# Side-chain swaps in a minibinder against Actinomadura lysozyme

Target, lysozyme from Actinomadura: MIFGVDVASYQGEPDWEAVHGDGIKFAFSKVTEGTGYTNPTWGHNRDKMAALGDDFLPGTYHFLHGGDGADQARYFLDKAGDVSDLAVALDVEASGADAATARDWVSEFKDRTDGHPVFGYFPRWYWNQTGSPDLGFFDTIWQSHYVNGSGSPESLYEKVKDSWWTEFGGEPISILQFSSSGTVEGISGRCDVNAYRESLADLKALALGRS

Starting minibinder: MFFESGEVSVAELDRELVRAFFKDIFDDDDSDFSEEEIDKAFDEFMDALDKAGDISYYDLFNLMQDFIEDYIENR

Backbone model:
Amino acid sequence: MIFGVDVASYQGEPDWEAVHGDGIKFAFSKVTEGTGYTNPTWGHNRDKMAALGDDFLPGTYHFLHGGDGADQARYFLDKAGDVSDLAVALDVEASGADAATARDWVSEFKDRTDGHPVFGYFPRWYWNQTGSPDLGFFDTIWQSHYVNGSGSPESLYEKVKDSWWTEFGGEPISILQFSSSGTVEGISGRCDVNAYRESLADLKALALGRS
Amino acid sequence: MFFESGEVSVAELDRELVRAFFKDIFDDDDSDFSEEEIDKAFDEFMDALDKAGDISYYDLFNLMQDFIEDYIENR
Repeated sequence: MIFGVDVASYQGEPDWEAVHGDGIKFAFSKVTEGTGYTNPTWGHNRDKMAALGDDFLPGTYHFLHGGDGADQARYFLDKAGDVSDLAVALDVEASGADAATARDWVSEFKDRTDGHPVFGYFPRWYWNQTGSPDLGFFDTIWQSHYVNGSGSPESLYEKVKDSWWTEFGGEPISILQFSSSGTVEGISGRCDVNAYRESLADLKALALGRS
Repeated sequence: MFFESGEVSVAELDRELVRAFFKDIFDDDDSDFSEEEIDKAFDEFMDALDKAGDISYYDLFNLMQDFIEDYIENR
């Protein structure tokens, strides 16, 4: 089992060497939102995560708005650059964003990246609110189910139930976001913490489409 | 939880979406609260929030978590 974080502008500029030294093996950084917002800390996160080498998987996410999914995918790629060595996630939880928009984003993204894998973050509360759509257009699911309290990823994970990995509509998931109140060296305040149940090598194979 | 960029006025929030999210945090399976109690807590949260003016979605989420944690602990 390995732990990861996800960050946006609210985490400022993390000390990624300290984050990695605290045992974190992967991260997702916000890059873009809709067609008009770029995370100001993306450049810092990309450069610093890349410097950690092979014992870390750097990643990206796009925060989906309602409207044109293909335009948003093009905007994401314009700002993210070459994603061939990056995990890529699409976050579907904003008012007006739906599975049809998400599907258009994934289709355009894959056409431009020769089929690069996409993690779908579609939280259960929003999935239920929007009619429980088929999520099979994602390569894998990133689910959320939070434990109470705050602390290290390891201490918080002790409260996670095995059923939480399979309870989301029977869909297989790869990453569980299990708290928004994690404490990690190099990040000020509380942050989102995530688990992947296999090795970093297995996560890289999944995320980068490599065997 | 991921957050939309910028600030929002409380009056412009999608109340049904905020309620769905509030309920998801509150429905921790260790809690004995009824649907009616959760709805009452949500109304209390929204009444308190109406005094805040413009806020970021990040601050909204943190206020909501703190409110729910306090509500559960003081039942």

All structures and binding effects described here were predicted by computation rather than measured in a laboratory.

## I68V

Taken on its own, I68V appeared to favor binding in the predictions. Position 68 lay in the binder's third helix, where neither isoleucine nor the smaller valine kept up any contact with the target. The new contacts were elsewhere: binder Glu4 hydrogen-bonded to target His65, and binder Asp14 and Ala20 settled against target Ser95 and Gln129, respectively. Removing a methylene may have adjusted how the helices sat together, but the contacts did not establish a cause. This mutant became the working design.

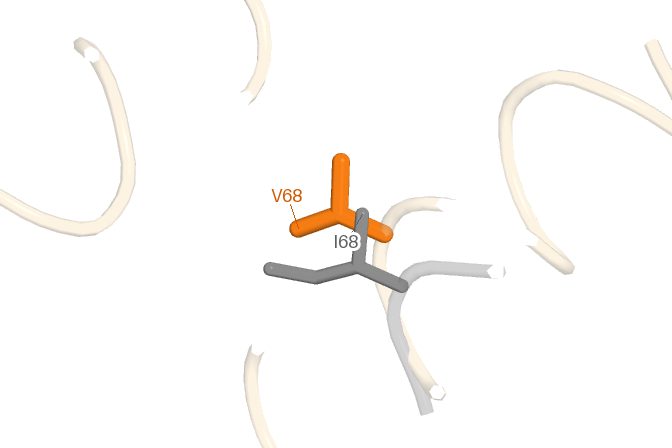
The I68V site, with no target residue near enough to draw; close-ups show the old side chain in gray, the new one in orange and target residues in blue. Dashes in these pictures mark polar contacts in a single prediction; some don't hold up in repeat predictions, and the text doesn't count them.

## A20Q

With A20Q, the binder was expected to bind much less tightly. Ala20, in the first helix, had rested against target Gln129, and the glutamine mutant could not be placed on the target with any confidence. A methyl group probably fitted where a longer, polar side chain did not, though there was no reliable structure to confirm this. Ala20 stayed.

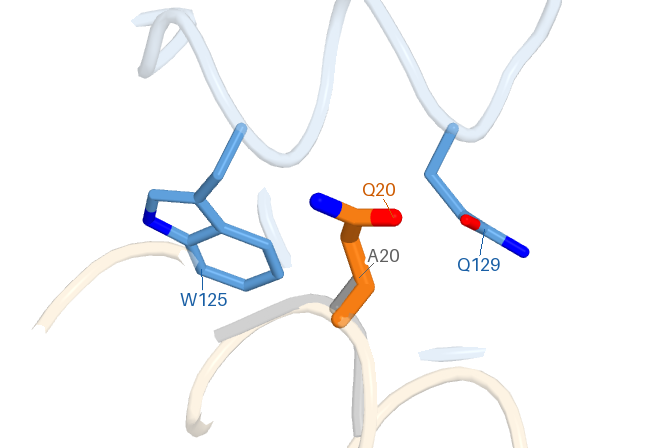
A20Q laid onto the earlier design's pose, with target Trp125 and Gln129.

## F2L and E69D

The binder was next changed by F2L and E69D, and the predicted result was enhanced binding. Phe2, in the N-terminal loop, had occupied a pocket formed by target Asp6, Tyr61, Phe63, Asp91, Glu93, Tyr121 and Trp142. Leucine gave up the side-chain contacts with Phe63 and Glu93 but kept the rest, including the backbone hydrogen bond to Glu93. Binder Met1 traded a backbone hydrogen bond to target Asp192 for one to Tyr121.

In the third helix, Glu69 had only grazed target Asn148 and Gly149, whereas the shorter aspartate hydrogen-bonded to Asn148. Binder Gln65 lost its bond to target Ser180. An easier fit in the pocket or a better-placed carboxylate could each have explained the gain, and both swaps entered the working design.

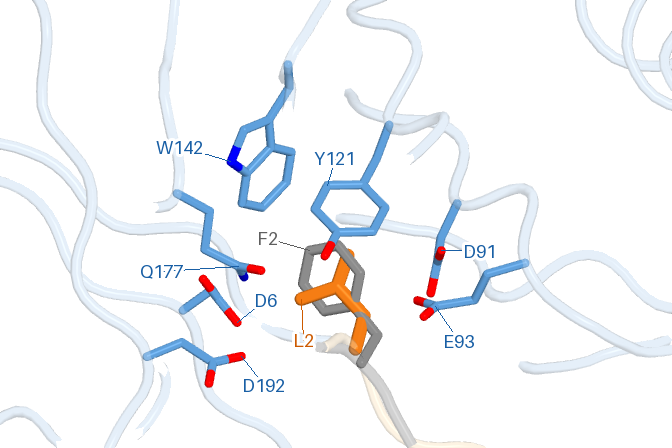
F2L among target Asp6, Asp91, Glu93, Tyr121 and Trp142.

## L2P and D30Y

The modelled grip of the L2P and D30Y mutant was far looser than that of the working design. Pro2 left the pocket, lay against target Tyr10 and made a backbone hydrogen bond to target Lys30, while binder Met1 moved in beside target Asp6, Tyr61 and Asp91. The N-terminus seemed to have slipped by a residue. Proline has no backbone NH and restricts the chain's shape, which might explain the loss of the bond to target Glu93.

In the loop after the first helix, Asp30 had been just within reach of target Lys161. Tyr30 lay against target Val147, Lys159 and Trp164 and hydrogen-bonded to the target's backbone. The displaced N-terminus was the likelier source of harm, although the swaps were not separated. Neither was kept.

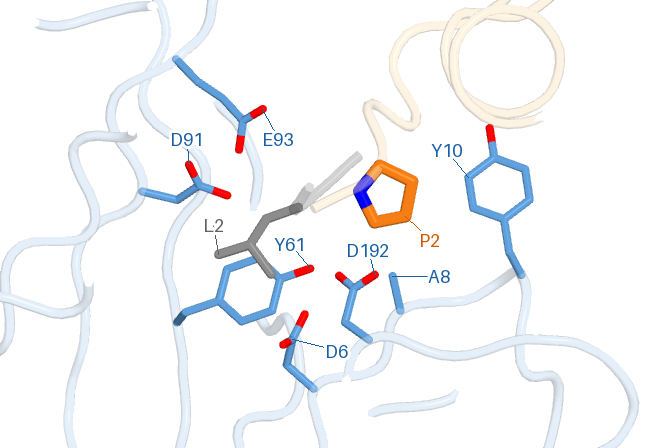
L2P with target Asp6, Tyr10, Tyr61, Asp91 and Glu93.

## D27H and D30Y

The predicted outcome of D27H with D30Y was a loss of binding. Asp27, late in the first helix, had formed a salt bridge with target Arg124. Histidine hydrogen-bonded to target Arg124 and Glu167 and lay against target His145, but it could not supply a negative charge. This time Tyr30 found no lasting partner. Taking acidic groups away from target Arg124 and Lys161 plausibly cost more than the new contacts returned, and the working design was unchanged.

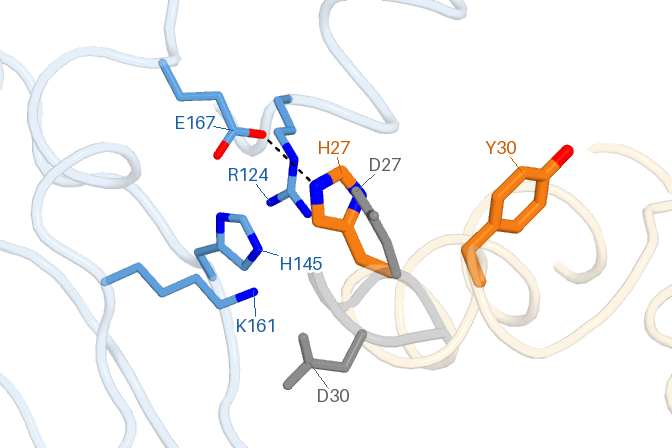
D27H and D30Y with target Arg124, His145, Lys161 and Glu167.

## D30S and I72F

For D30S with I72F, computed binding was lower. Ser30 remained at the fringe of target Lys161, as aspartate had, but without the complementary charge. Near the end of the third helix, Phe72 pressed against target Asn148, which isoleucine had only skimmed. Meanwhile binder Glu4 lost its hydrogen bond to target His65, and binder Asp14 no longer nestled against target Ser95. An aromatic ring may have gained little from a polar amide, though either swap could have caused the decline. Both were dropped.

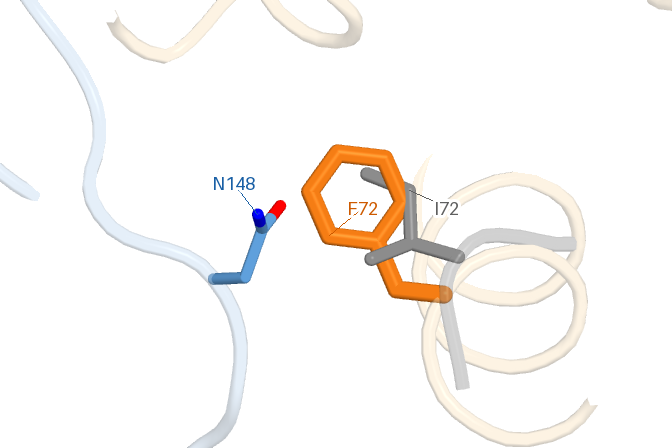
I72F beside target Asn148.

## L17G, I25R and I72L

Taken together, L17G, I25R and I72L appeared to disfavor binding in the model. Leu17, in the first helix, had covered target Ser95, Trp125, Tyr126 and Gln129, and glycine left only faint contact with Trp125 and Gln129. Nearby, binder Asp14 lost its hold on target Ser95, and the bond from binder Glu4 to target His65 also disappeared.

Arg25, in the same helix, and Leu72 came closer to target Tyr146 and Asn148, respectively, than the isoleucines had. Uncovering an aromatic patch while putting a flexible glycine into a helix seemed the likeliest cause of the setback. None of these swaps was retained.

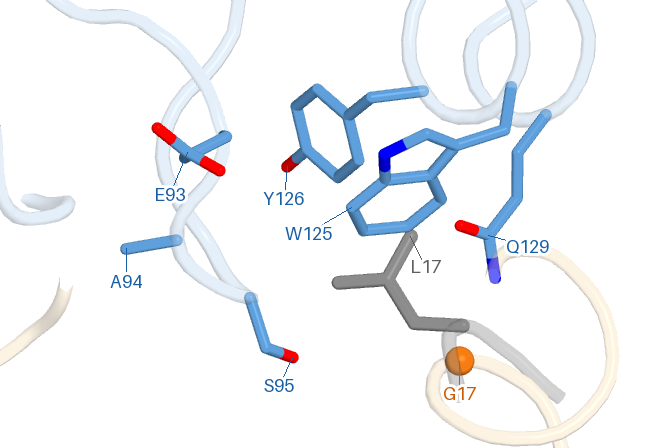
L17G with target Ser95, Trp125, Tyr126 and Gln129.

## D29F

With D29F, the binder was expected to bind far less tightly. Asp29, in the loop after the first helix, had lain against target Lys161, and the mutant yielded no trustworthy bound structure. Replacing a small acid with a large hydrophobic ring may have removed an attraction to the lysine, crowded the surface or altered the loop. Asp29 was kept.

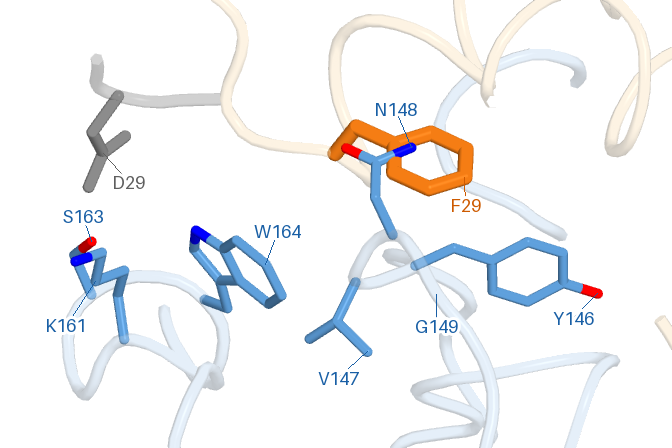
D29F laid onto the earlier design's pose, near target Tyr146, Asn148, Lys161 and Trp164.

## F3Y and S5E

The binder's N-terminal loop was changed by F3Y and S5E, and stronger predicted binding followed. Tyr3 did what phenylalanine had done, resting on target Tyr10 and making a backbone hydrogen bond to target Lys30.

Ser5 had touched target Tyr37 and hydrogen-bonded to target Glu33 through both backbone and side chain. Glu5 kept the backbone bond, reached Tyr10, hydrogen-bonded to Tyr37 and formed a salt bridge with Lys30. It also brought a like charge close to Glu33, and binder Glu4 lost its bond to target His65. The new polar contacts probably outweighed these costs, but a contribution from Tyr3 could not be excluded. Both swaps joined the working design.

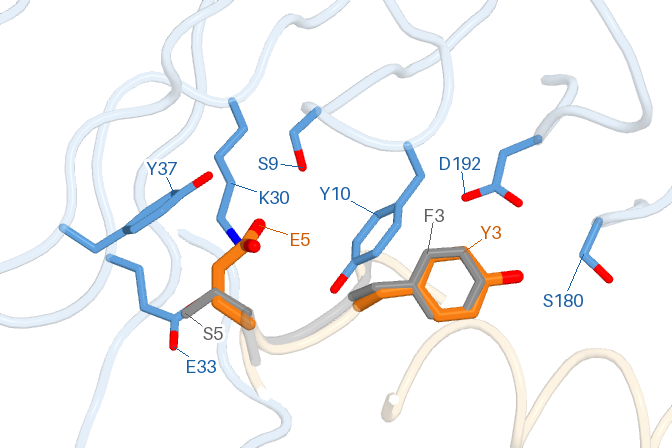
S5E and F3Y with target Tyr10, Lys30, Glu33 and Tyr37.

## L2V, E4Q and E16I

The mutant carrying L2V, E4Q and E16I had a looser predicted grip than the working design. Val2 lost the pocket contacts and the backbone bond to target Glu93. Binder Met1 shifted toward target Tyr61, Asp91 and Tyr121 and left Trp125, suggesting that valine was too short, or branched too near the backbone, to hold the loop in place.

Gln4 removed the like-charge pairing between binder Glu4 and target Glu33, while keeping contact with target Phe63 and a backbone bond to Tyr10. Ile16, in the first helix, made fuller contact with target Gln129 than glutamate had. Any benefit from these two was outweighed, and all three swaps were discarded.

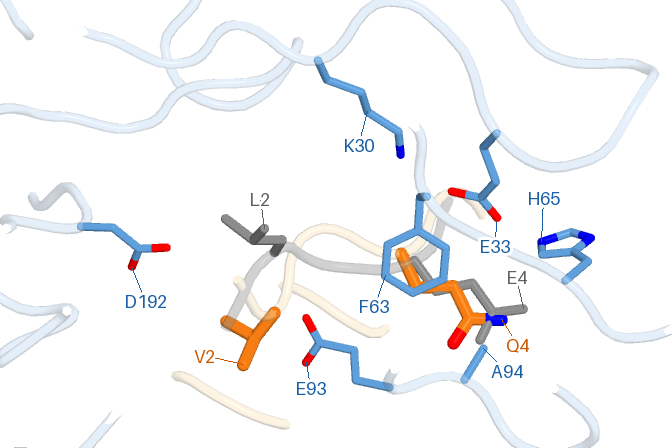
L2V and E4Q with target Glu33, Phe63, His65 and Glu93.

## E4A and D27H

The computed outcome of E4A with D27H was a loss of binding. Ala4 preserved the backbone bond to target Tyr10 and the contact with target Phe63, without placing a charge near Glu33. His27, however, gave up the salt bridge to target Arg124 and only brushed that residue and His145. Binder Glu5 also drew away from Tyr10. Both mutants containing D27H had now fared worse, which pointed to the salt bridge without isolating it. The working design stood.

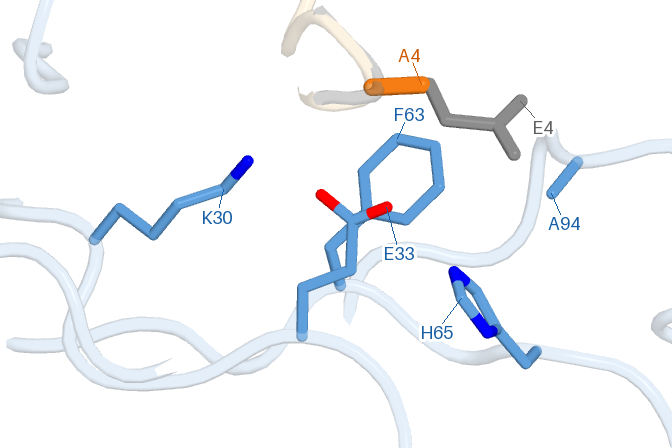
E4A with target Lys30, Glu33, Phe63 and His65.

## L2I

For L2I, predicted binding was lower. Isoleucine touched the same pocket residues as leucine and kept the backbone bond to target Glu93. The losses fell on its neighbors: binder Met1 and Glu4 lost backbone hydrogen bonds to target Tyr121 and Tyr10, respectively, and binder Glu5 lost contact with Tyr10. Since the two side chains are isomers, shape was the likely cause. Branching at the beta carbon, as in valine, may have nudged the surrounding backbone out of position. Leu2 remained.

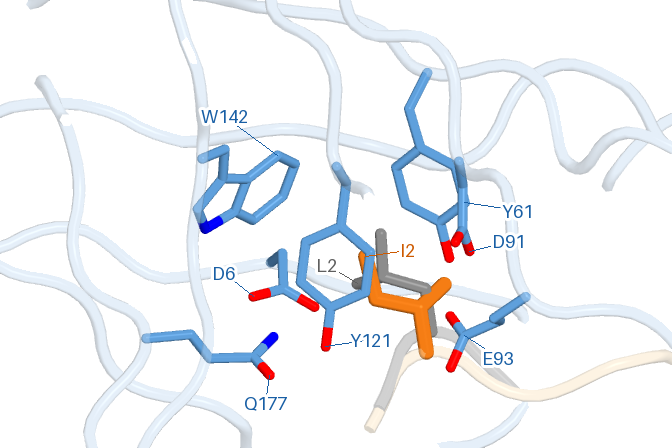
L2I among target Asp6, Tyr61, Asp91, Glu93, Tyr121 and Trp142.

## E4L, Q65R and D66E

Taken together, E4L, Q65R and D66E appeared to disfavor binding strongly in the predictions. Leu4 still met target Phe63 but lost the backbone bond to Tyr10. The surrounding loop shifted, with binder Met1 leaving target Trp125 and binder Tyr3 meeting target Val7 and Ala8. Binder Asp14 also lost its hydrogen bond to target Ser95.

In the third helix, Arg65 lay against target Tyr146, which glutamine had hardly reached. Glu66 did not maintain the salt bridge that Asp66 had made with target Arg190. With disturbances in both regions, no single swap could be blamed, and none was carried forward.

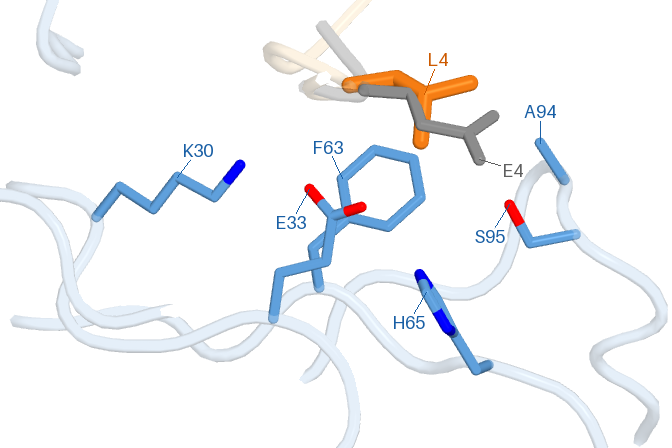
E4L with target Lys30, Glu33, Phe63 and His65.

## D28G, Q65I and F67Y

With D28G, Q65I and F67Y, the binder was expected to bind more tightly. Ile65 set a hydrophobic side chain against target Tyr146 in place of glutamine's glancing contact. At the end of the first helix, Gly28 exchanged aspartate's marginal contact with target Lys161 for light contact along target His145 to Asn148 and with Trp164. Position 67, in the third helix, had no lasting target contact before or after.

Binder Asp29 left Lys161 and made a backbone hydrogen bond to target Asn148. Binder Asp69 moved against Asn148 and bonded to the backbone of target Gly149, while binder Glu5 lost contact with target Tyr10. Glycine may have let the chain settle closer as isoleucine covered the tyrosine, but their shares were unresolved. All three swaps entered the working design.

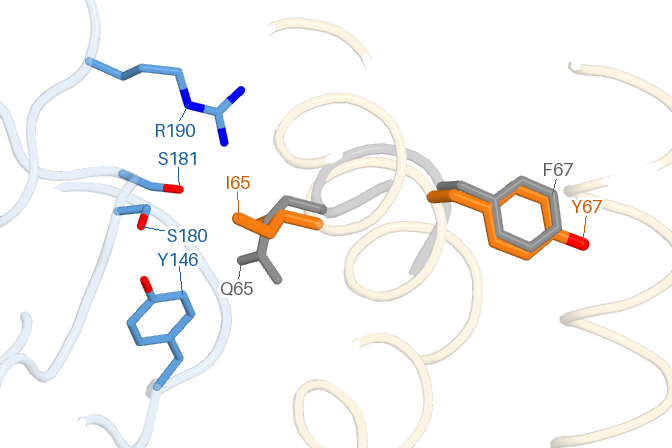
Q65I and F67Y with target Tyr146, Ser180, Ser181 and Arg190.

## D66E

The binder was changed by D66E alone, with essentially no net effect on predicted binding. The longer acid kept the salt bridge to target Arg190. Binder Asn62 lost contact with that arginine, while binder Glu5 regained target Tyr10. Either acid therefore seemed acceptable here, suggesting that D66E alone had not caused the earlier large loss alongside E4L and Q65R. Asp66 stayed.

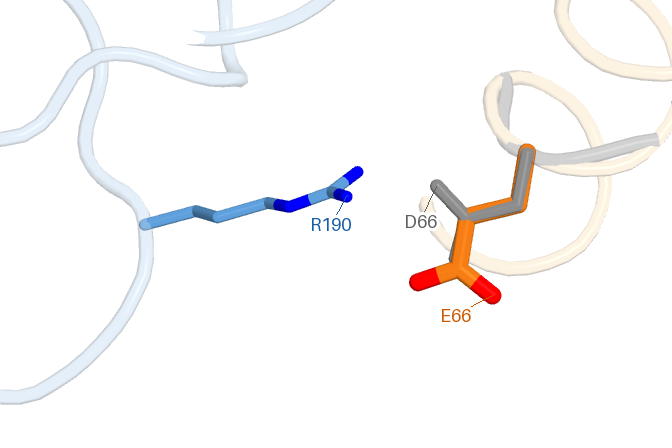
D66E beside target Arg190.

## E16D and D27E

The modelled grip of the E16D and D27E mutant was about as tight as before. Asp16, like glutamate, stayed at the edge of target Gln129. Glu27 kept the salt bridge to target Arg124 and the backbone bond to target His145, though not aspartate's side-chain bond to that histidine. Binder Tyr3 gained a hydrogen bond to target Ser180. Set against the histidine mutants, this suggested that charge mattered more than length at position 27. Neither swap was adopted.

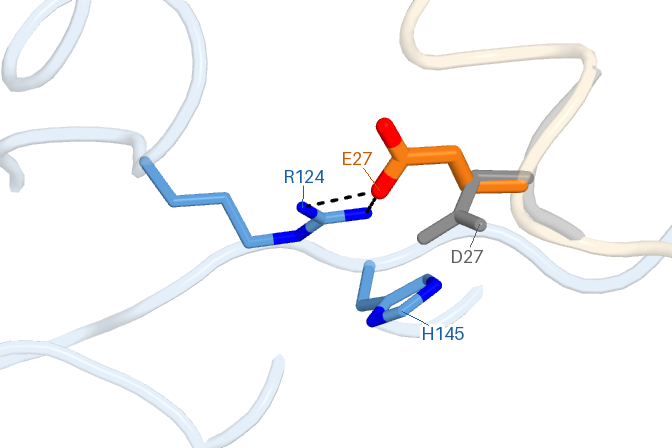
D27E with target Arg124 and His145.

## The final design

The best design carried F2L, F3Y, S5E, D28G, Q65I, F67Y, I68V and E69D. It was predicted to bind far better than the starting minibinder, with a confidently modelled interface.

Final sequence: MLYEEGEVSVAELDRELVRAFFKDIFDGDDSDFSEEEIDKAFDEFMDALDKAGDISYYDLFNLMIDYVDDYIENR

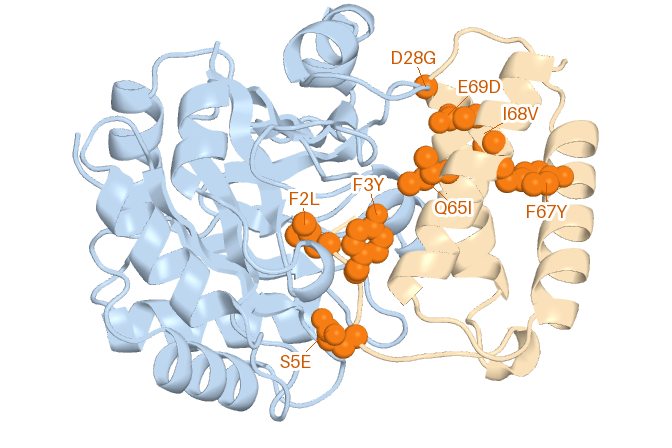
The whole final complex, with the target in pale blue, the binder in pale orange and side chains that differ from the start as orange spheres.

## What the predictions favor against this target

The predictions favored an N-terminal loop held by backbone hydrogen bonds, with leucine at binder position 2 in the pocket around target Tyr61, Tyr121 and Trp142. Phenylalanine also filled that pocket, whereas mutants with isoleucine, valine or proline fared worse. The best design had an aromatic residue at position 3 against target Tyr10, and glutamate at position 5 reaching target Lys30 and Tyr37. No mutant that replaced binder Glu4 improved, despite the nearby charge of target Glu33, although each carried other swaps.

Along the first helix, the models favored hydrophobic cover for target Trp125 from binder Leu17 and Phe21, and a small residue at position 20 facing target Gln129. They also favored acids opposite the target's basic residues: binder Asp24 and Asp27 at Arg124, Asp30 at Lys161 and Asp66 at Arg190. Glutamate served about equally well at positions 27 and 66. Binder Gly28, Asp29, Ile65 and Asp69 fitted the target loop from Tyr146 to Gly149, and the smaller valine was preferred at position 68.

The clearest things to avoid, on these predictions, were beta branching at position 2, glutamine at 20 and phenylalanine at 29. Combined swaps also argued against proline at 2, glycine at 17 and removing the acids at 27 and 30.